# Nanobody mutants against an Empedobacter lipocalin-like domain-containing protein

Target sequence: MVLGSFVVTNAQTESETLNWLQENKPTLDHVNCQAYNLYGDYFEITDDYVKLYNDEKQYCKIYWKDVTKVTTEDNFFYLISNKKVDDKNVQLKMLITNTPARESFVNALRHMVDLKTTIAKSKLF

Starting nanobody, numbered sequentially along the chain: QVQLVESGGGLVQPGGSLRLSCAASGIISRLDTVGWYRQAPGKQRELVARSTSDGSTDYADSVKGRFTISRDNDKSTVYLQMNSLKPEDTAVYYCNIQFIVADGDILLNSWGQGTQVTVSS

Predicted starting complex, target first:
Amino acid sequence: MVLGSFVVTNAQTESETLNWLQENKPTLDHVNCQAYNLYGDYFEITDDYVKLYNDEKQYCKIYWKDVTKVTTEDNFFYLISNKKVDDKNVQLKMLITNTPARESFVNALRHMVDLKTTIAKSKLF
Amino acid sequence: QVQLVESGGGLVQPGGSLRLSCAASGIISRLDTVGWYRQAPGKQRELVARSTSDGSTDYADSVKGRFTISRDNDKSTVYLQMNSLKPEDTAVYYCNIQFIVADGDILLNSWGQGTQVTVSS
Repeated sequence: MVLGSFVVTNAQTESETLNWLQENKPTLDHVNCQAYNLYGDYFEITDDYVKLYNDEKQYCKIYWKDVTKVTTEDNFFYLISNKKVDDKNVQLKMLITNTPARESFVNALRHMVDLKTTIAKSKLF
Repeated sequence: QVQLVESGGGLVQPGGSLRLSCAASGIISRLDTVGWYRQAPGKQRELVARSTSDGSTDYADSVKGRFTISRDNDKSTVYLQMNSLKPEDTAVYYCNIQFIVADGDILLNSWGQGTQVTVSS
């Protein structure tokens, strides 16, 4: 496993970014879903969504296409969806205490969001 | 927030009947899997009856033919009809409701606070 920095360039593909995120999941100290304080034992990252789930068959799933922003606060960072429950955005709150690892993870998340939400994708006319 | 309200427990003679209810309120798109569990003093909590969204039901062997789980999806309510009650049915009964919000993106699980059923010998 390569625990290196993630530097965004125009050459990085969706697959490269996804692979980096999957390989670097172990740097996450905690993940929860803020709308319901759902703790996840498992964190799944796919080309369509991220999913936090547990052994009690609870889950919180956020599709990349629905992500509006990635924000940071201290050692925490947030993947924020346009979906709402009780007038609050569904979001993941993530913790990485190692600063270079956190910055790289945030950069990779933002790049994935950019790739999934822009009209620059060749699927659109 | 989703809130659960349980009712219907009480004291009953052997051979009697009770009907338990568990109503969920709040922002819920739909119910998914629902169930009733029970716990007698000194014992582990056990499944009594379960109903899945596809209409399947599952019962503990000790209650088959005597208990019936049902649901009213429009009222977000789950029922347990308990007939031919025996002293060994004495326990605290808990409902468990899995419900879906945010158009299917979130699945949550909630437990009721429990209702006492006592079957006097």

All structures and binding changes here are computed predictions, not laboratory measurements.

## Gln98Trp

Gln98, in the binder's CDR3, only grazes target Glu56 and Lys57. The Gln98Trp variant is expected to bind more strongly than the starting design and becomes the template, the best design so far, on which the next mutant is built. Trp98 rests against target Lys57 and Gln58. Its broad ring probably covers the nonpolar stretches of these long side chains better than glutamine can.

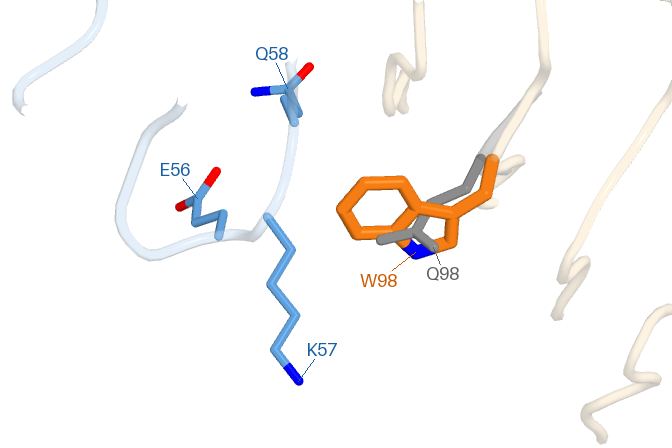
Gln98Trp near target Glu56, Lys57 and Gln58, with the old side chain gray, the new one orange and target residues blue. Only one of the repeated predictions is pictured each time, with dashes for its possible hydrogen bonds; the text counts only contacts that most of the models share.

## Gly104Met + Asn109Leu

In CDR3, Gly104 makes a backbone hydrogen bond to target Tyr59, while Asn109 lies against target Gln58 and makes a backbone hydrogen bond to it. Carrying both mutations, the binder forms a weaker predicted interaction than the template, which stays. Met104 keeps its bond, but Leu109 retains only the packing. The lost bond may matter, although neither mutation is tested alone.

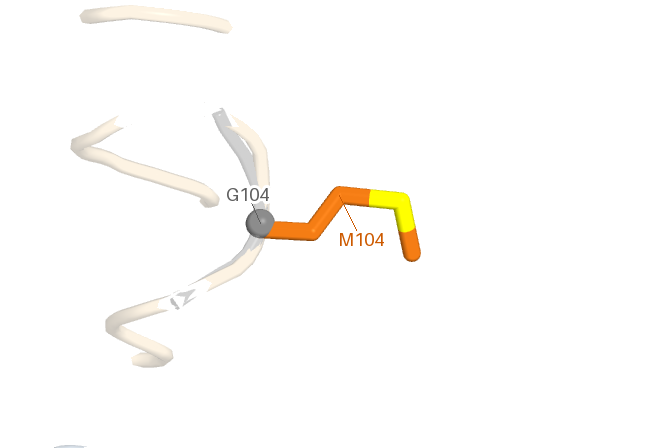
Gly104Met, with no target residue near enough to draw.

## Trp98Arg

Trp98 leans on target Lys57 and Gln58. Arginine here impairs predicted binding, so tryptophan stays. Arg98 only brushes Lys57, and a new hydrogen bond from binder Asn109 to the backbone of target Glu56 does not compensate. Losing the ring's packing and placing a positive charge beside a lysine are both plausible costs.

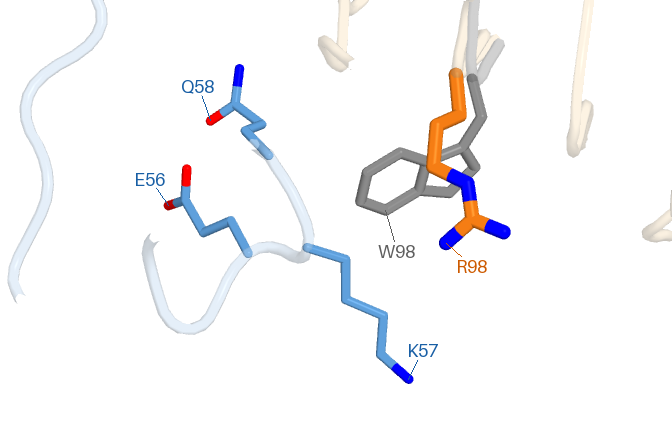
Trp98Arg near target Glu56, Lys57 and Gln58.

## Ile100Tyr

Ile100, in CDR3, has no consistent contact with the target. The model marks Ile100Tyr as affinity-enhancing, and it joins Trp98 in the template. Tyr100 just reaches target Tyr59. An aromatic ring may suit that neighbor or steady the binder's loop, but so light a contact explains little.

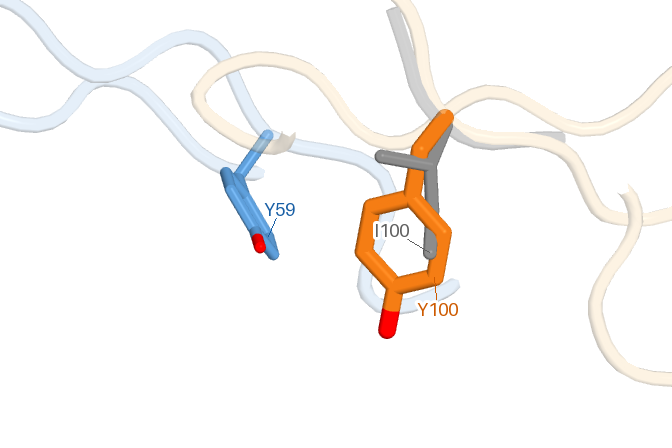
Ile100Tyr near target Tyr59.

## Asp105Asn + Leu107Ile

Asp105 and Leu107 in CDR3 form backbone-to-backbone hydrogen bonds with a target strand, at Lys61 and Tyr59 respectively, and Leu107 also lies against Tyr59. Asp105 touches target Tyr63 and forms a salt bridge with target Lys83, despite the like charge of target Asp66 nearby. This mutant is expected to bind far more weakly than the template and is dropped.

Both backbone pairings survive, as does the packing at 107. Neutral Asn105 loses the salt bridge and the Tyr63 contact, and binder Gly104 loses its bond to Tyr59. The missing charge is a likely cost, but the isoleucine could contribute too.

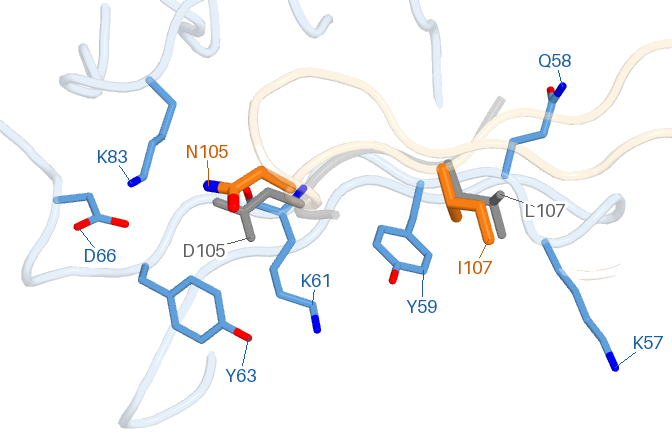
Asp105Asn + Leu107Ile with target Tyr59, Lys61, Tyr63, Asp66 and Lys83.

## Val34Ala + Ala102Leu

Val34 in CDR1 makes no steady target contact, and Ala102 in CDR3 skims target Lys83, Val85 and Val90. With these mutations, the modelled interaction roughly matches that of the template, which is retained. Ala34 stays off the target. Leu102 settles against Val85 and binder Trp98 gains contact with target Glu56, but binder Ile106 loses Val90, so gains and losses may cancel.

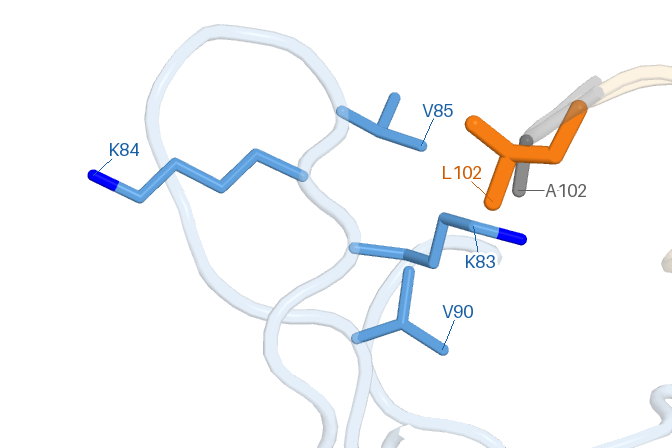
Ala102Leu near target Lys83, Val85 and Val90.

## Ile27Val + Ile106Phe

Ile27 in CDR1 lightly contacts target Asp86. Ile106 in CDR3 sits in a hydrophobic patch formed by target Tyr36, Cys60 and Val90. The pair sharply impairs predicted binding and is not kept.

Val27 grazes Asp86 and Tyr36, Phe106 adds target Cys33 to the existing patch, and binder Trp98 reaches target Glu56. These added contacts do not explain the decline. A rigid ring may fit the patch poorly, though its effect cannot be separated from that of Val27.

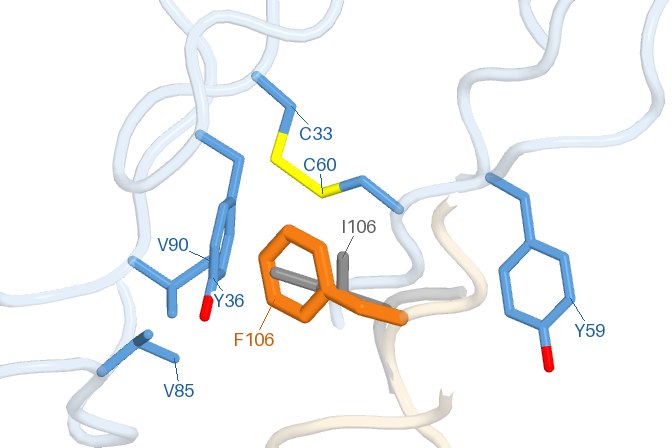
Ile106Phe among target Cys33, Tyr36, Cys60 and Val90.

## Leu107Val

Leu107 pairs its backbone with target Tyr59 and lies against that residue. Leu107Val is predicted to be strongly affinity-lowering, so leucine stays. Val107 keeps both interactions, leaving no obvious lost contact to blame. Valine is shorter and branches at the beta carbon, next to the backbone, and may therefore cover the tyrosine less well. The isoleucine tried earlier shares that branching.

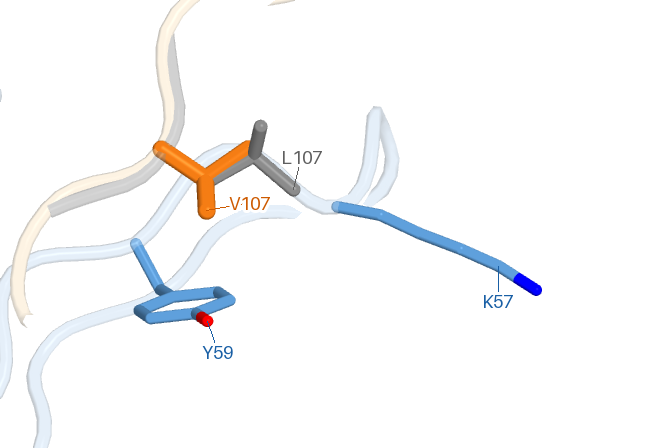
Leu107Val beside target Lys57 and Tyr59.

## Val101Tyr

Val101 in CDR3 nestles against target Tyr36 and Val85. The Val101Tyr variant is expected to bind far more weakly, and the template is unchanged. The model cannot place this mutant on the target reliably, so its contacts are unknown. Tyrosine may be too bulky for the space valine fills.

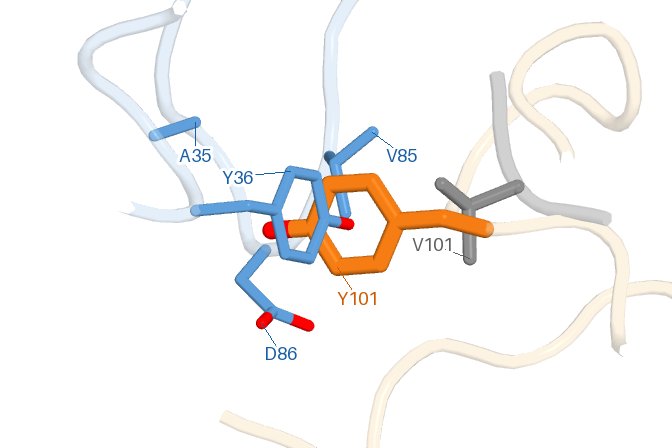
Val101Tyr laid onto the template's pose, near target Tyr36, Val85 and Asp86.

## Leu31Ile + Asp32Asn

Neither of these CDR1 residues contacts the target consistently. Carrying both mutations, the binder forms a predicted interaction about equal to the template's, and they are not adopted. Ile31 and Asn32 also stay clear of the target, which probably explains why even removing a charge matters little.

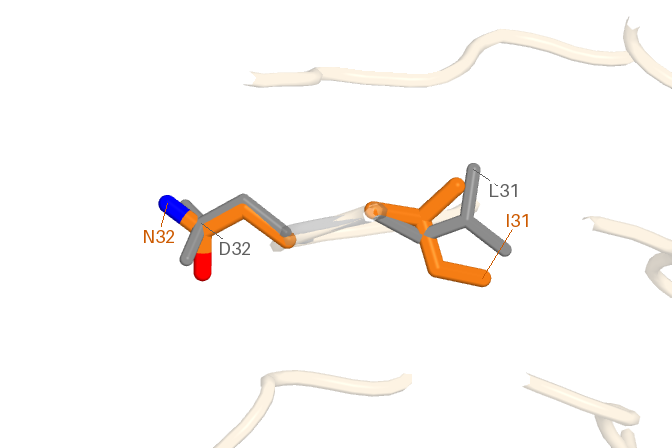
Leu31Ile + Asp32Asn, with no target residue near enough to draw.

## Leu108Tyr

Leu108 in CDR3 rests against target Tyr36. Tyrosine here severely impairs predicted binding and is set aside. No dependable pose emerges for the mutant. One possible reason is that a longer, rigid side chain with a polar tip cannot fit where leucine meets the target's ring.

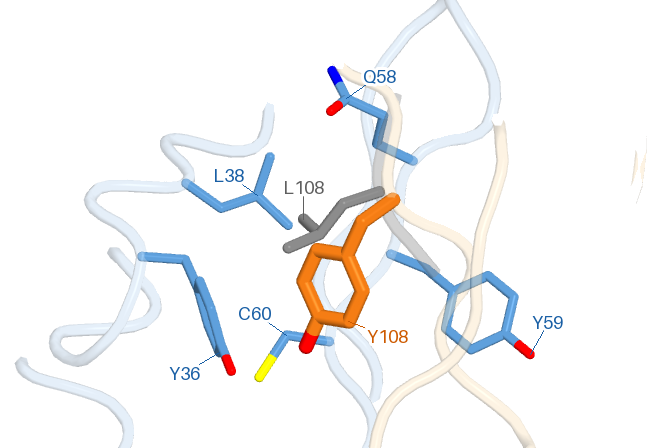
Leu108Tyr laid onto the template's pose, near target Tyr36, Leu38, Gln58 and Cys60.

## Tyr100Lys + Ala102Met

Binder Tyr100 brushes target Tyr59, and Ala102 lies at the edge of target Lys83, Val85 and Val90. The model classes this mutant as affinity-lowering, and the template stands. Met102 makes fuller contact with those same neighbors, while Lys100 has no steady contact. Loss of the ring at 100 would fit the earlier gain from tyrosine, but methionine may share responsibility.

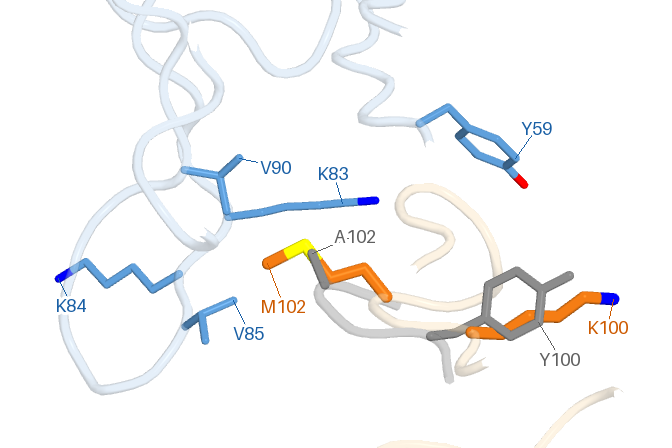
Tyr100Lys + Ala102Met near target Tyr59, Lys83, Val85 and Val90.

## Tyr100Phe + Gly104Tyr

Both binder residues meet target Tyr59, Tyr100 through a light touch and Gly104 through a backbone hydrogen bond. This variant is expected to bind more strongly and becomes the template, now carrying Trp98, Phe100 and Tyr104. The contacts are essentially unchanged and do not account for the gain. Replacing flexible glycine could stiffen the loop, or the hydroxyl at 100 could be unhelpful, but neither mutation can be credited alone.

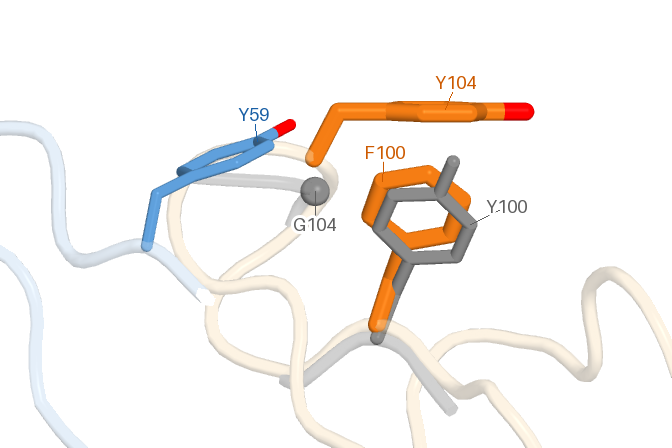
Tyr100Phe + Gly104Tyr near target Tyr59.

## Tyr104Phe + Ile106Leu

Tyr104 makes the backbone bond to target Tyr59, and Ile106 contacts target Tyr36, Cys60 and Val90. With both replaced, the modelled interaction is weaker, so the template stays. Phe104 keeps the bond and binder Trp98 gains target Glu56, but Leu106 loses Tyr36. Isoleucine's shape may fill this patch better, although the missing hydroxyl at 104 could also count.

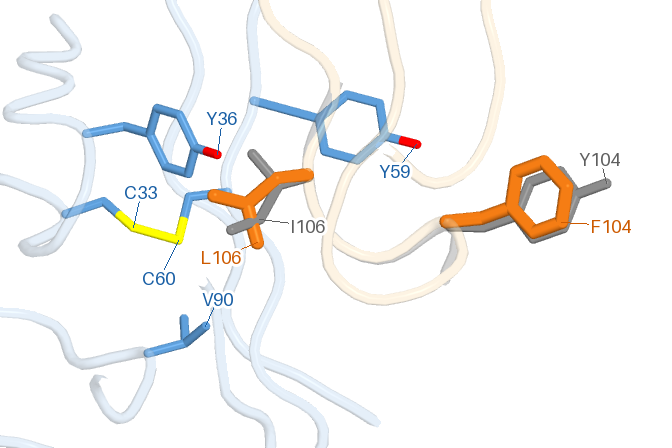
Tyr104Phe + Ile106Leu with target Tyr36, Tyr59, Cys60 and Val90.

## Val101Tyr alongside Phe100 and Tyr104

In the current template, Val101 rests against target Tyr36. Tyrosine again impairs predicted binding, less severely this time, and is not kept. Tyr101 contacts target Val85 instead of Tyr36. Both attempts are consistent with a ring too large to occupy valine's place.

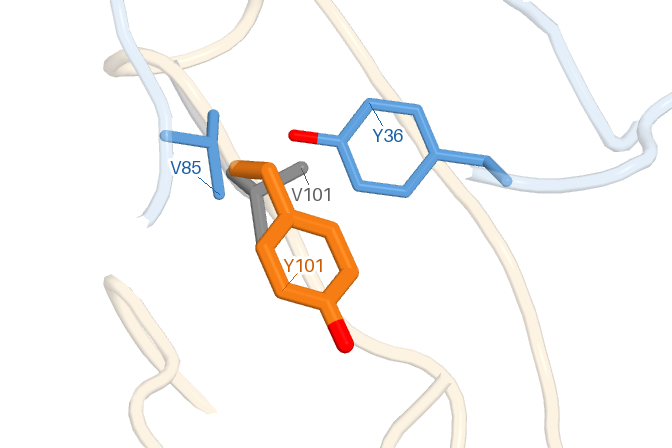
Val101Tyr near target Tyr36 and Val85.

## Leu107Ile + Leu108Phe

Leu107 pairs with and lies against target Tyr59, while Leu108 contacts target Tyr36. The double mutant is predicted to be strongly affinity-lowering and is dropped. Its pose is too uncertain for contacts to be read. It combines beta-branching at 107 with a ring at 108, each unfavorable in an earlier single mutant, so either could be responsible.

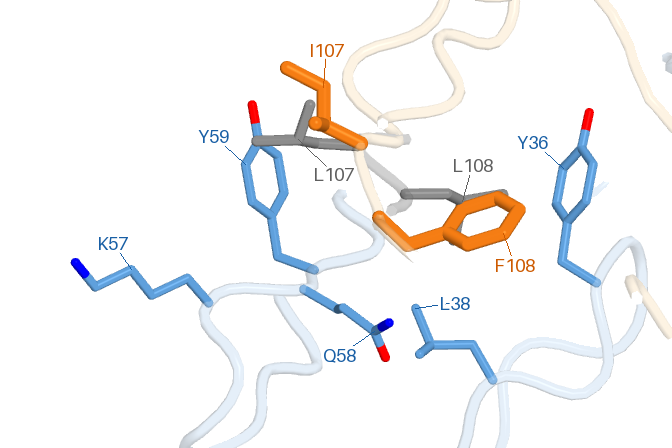
Leu107Ile + Leu108Phe with target Tyr36, Leu38, Gln58 and Tyr59.

## Leu107Tyr

Leu107 holds target Tyr59 through both backbone and side chain. The Leu107Tyr variant is expected to bind on par with the template, which keeps leucine. Tyr107 preserves both interactions, while binder Asn109 trades its packing and backbone bond with target Gln58 for a different hydrogen bond to that residue. Position 107 thus seems to have room for bulk, and tyrosine, like leucine, is unbranched at the beta carbon.

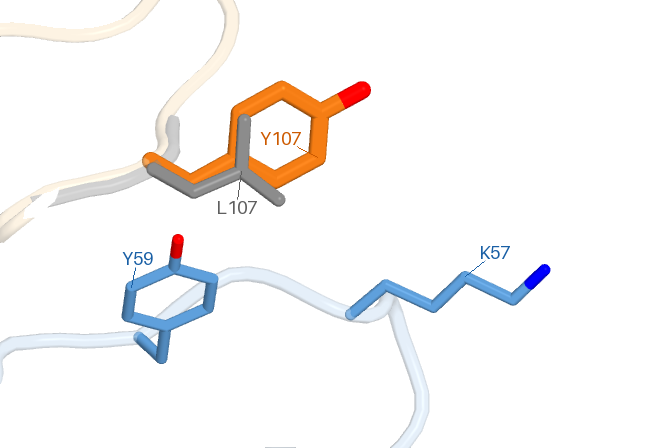
Leu107Tyr beside target Lys57 and Tyr59.

## Ile106Thr

Ile106 occupies the patch of target Tyr36, Cys60 and Val90. Carrying threonine there, the binder forms a far weaker predicted interaction, and the template is retained. Thr106 still touches Tyr36 and Cys60 but no longer reaches Val90. It probably underfills the patch and brings a hydroxyl into nonpolar surroundings.

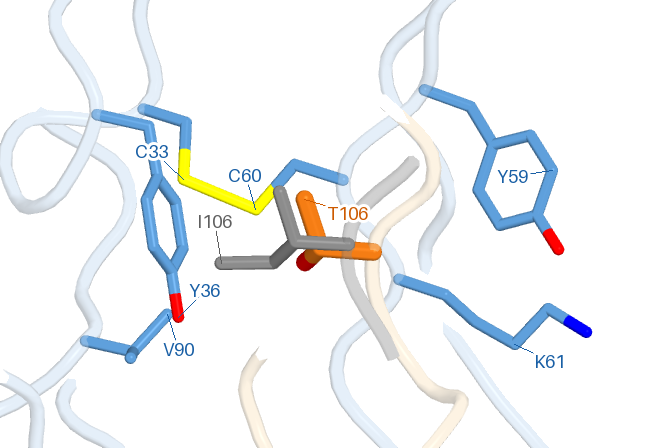
Ile106Thr among target Tyr36, Cys60 and Val90.

## The final design

The best design overall is Gln98Trp + Ile100Phe + Gly104Tyr. It is predicted to bind far better than the starting nanobody, with a confidently modelled interface.

Final sequence: QVQLVESGGGLVQPGGSLRLSCAASGIISRLDTVGWYRQAPGKQRELVARSTSDGSTDYADSVKGRFTISRDNDKSTVYLQMNSLKPEDTAVYYCNIWFFVADYDILLNSWGQGTQVTVSS

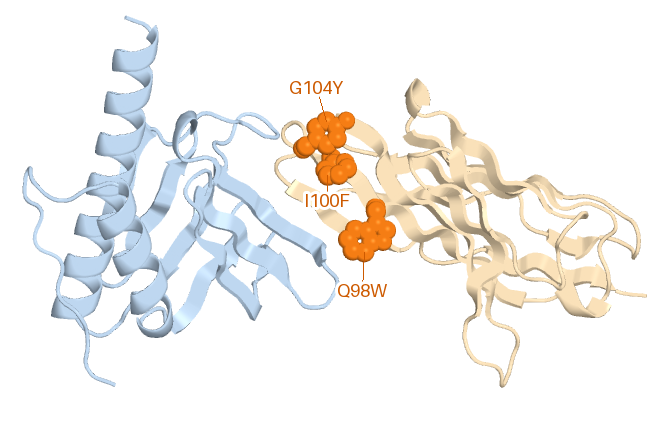
The final complex, with the target pale blue, the binder pale orange and side chains that differ from the start as orange spheres.

## What the target wants from a binder

The predictions favor a CDR3 that runs along the target's strand, with binder residues 105 and 107 pairing backbones with target Lys61 and Tyr59, supported by backbone bonds from 104 to Tyr59 and from Asn109 to Gln58. Binder Asp103 and Asp105 both form salt bridges with target Lys83 in the final model. Keeping that negative charge looks prudent, though it is never removed in isolation.

Aliphatic side chains are favored around target Tyr36: valine at binder position 101, leucine at 108, and isoleucine at 106, where it also reaches target Cys60 and Val90. Position 107 accepts leucine or tyrosine against target Tyr59. The predicted gains come from aromatics around this core: tryptophan at 98 against target Lys57 and Gln58, and phenylalanine at 100 together with tyrosine at 104.

The predictions argue against tyrosine at binder positions 101 and 108, beta-branched residues at 107, threonine at 106 and arginine at 98. Extra contacts alone are a poor guide, since the mutants with larger side chains at 102 or 106 add them without improving predicted binding.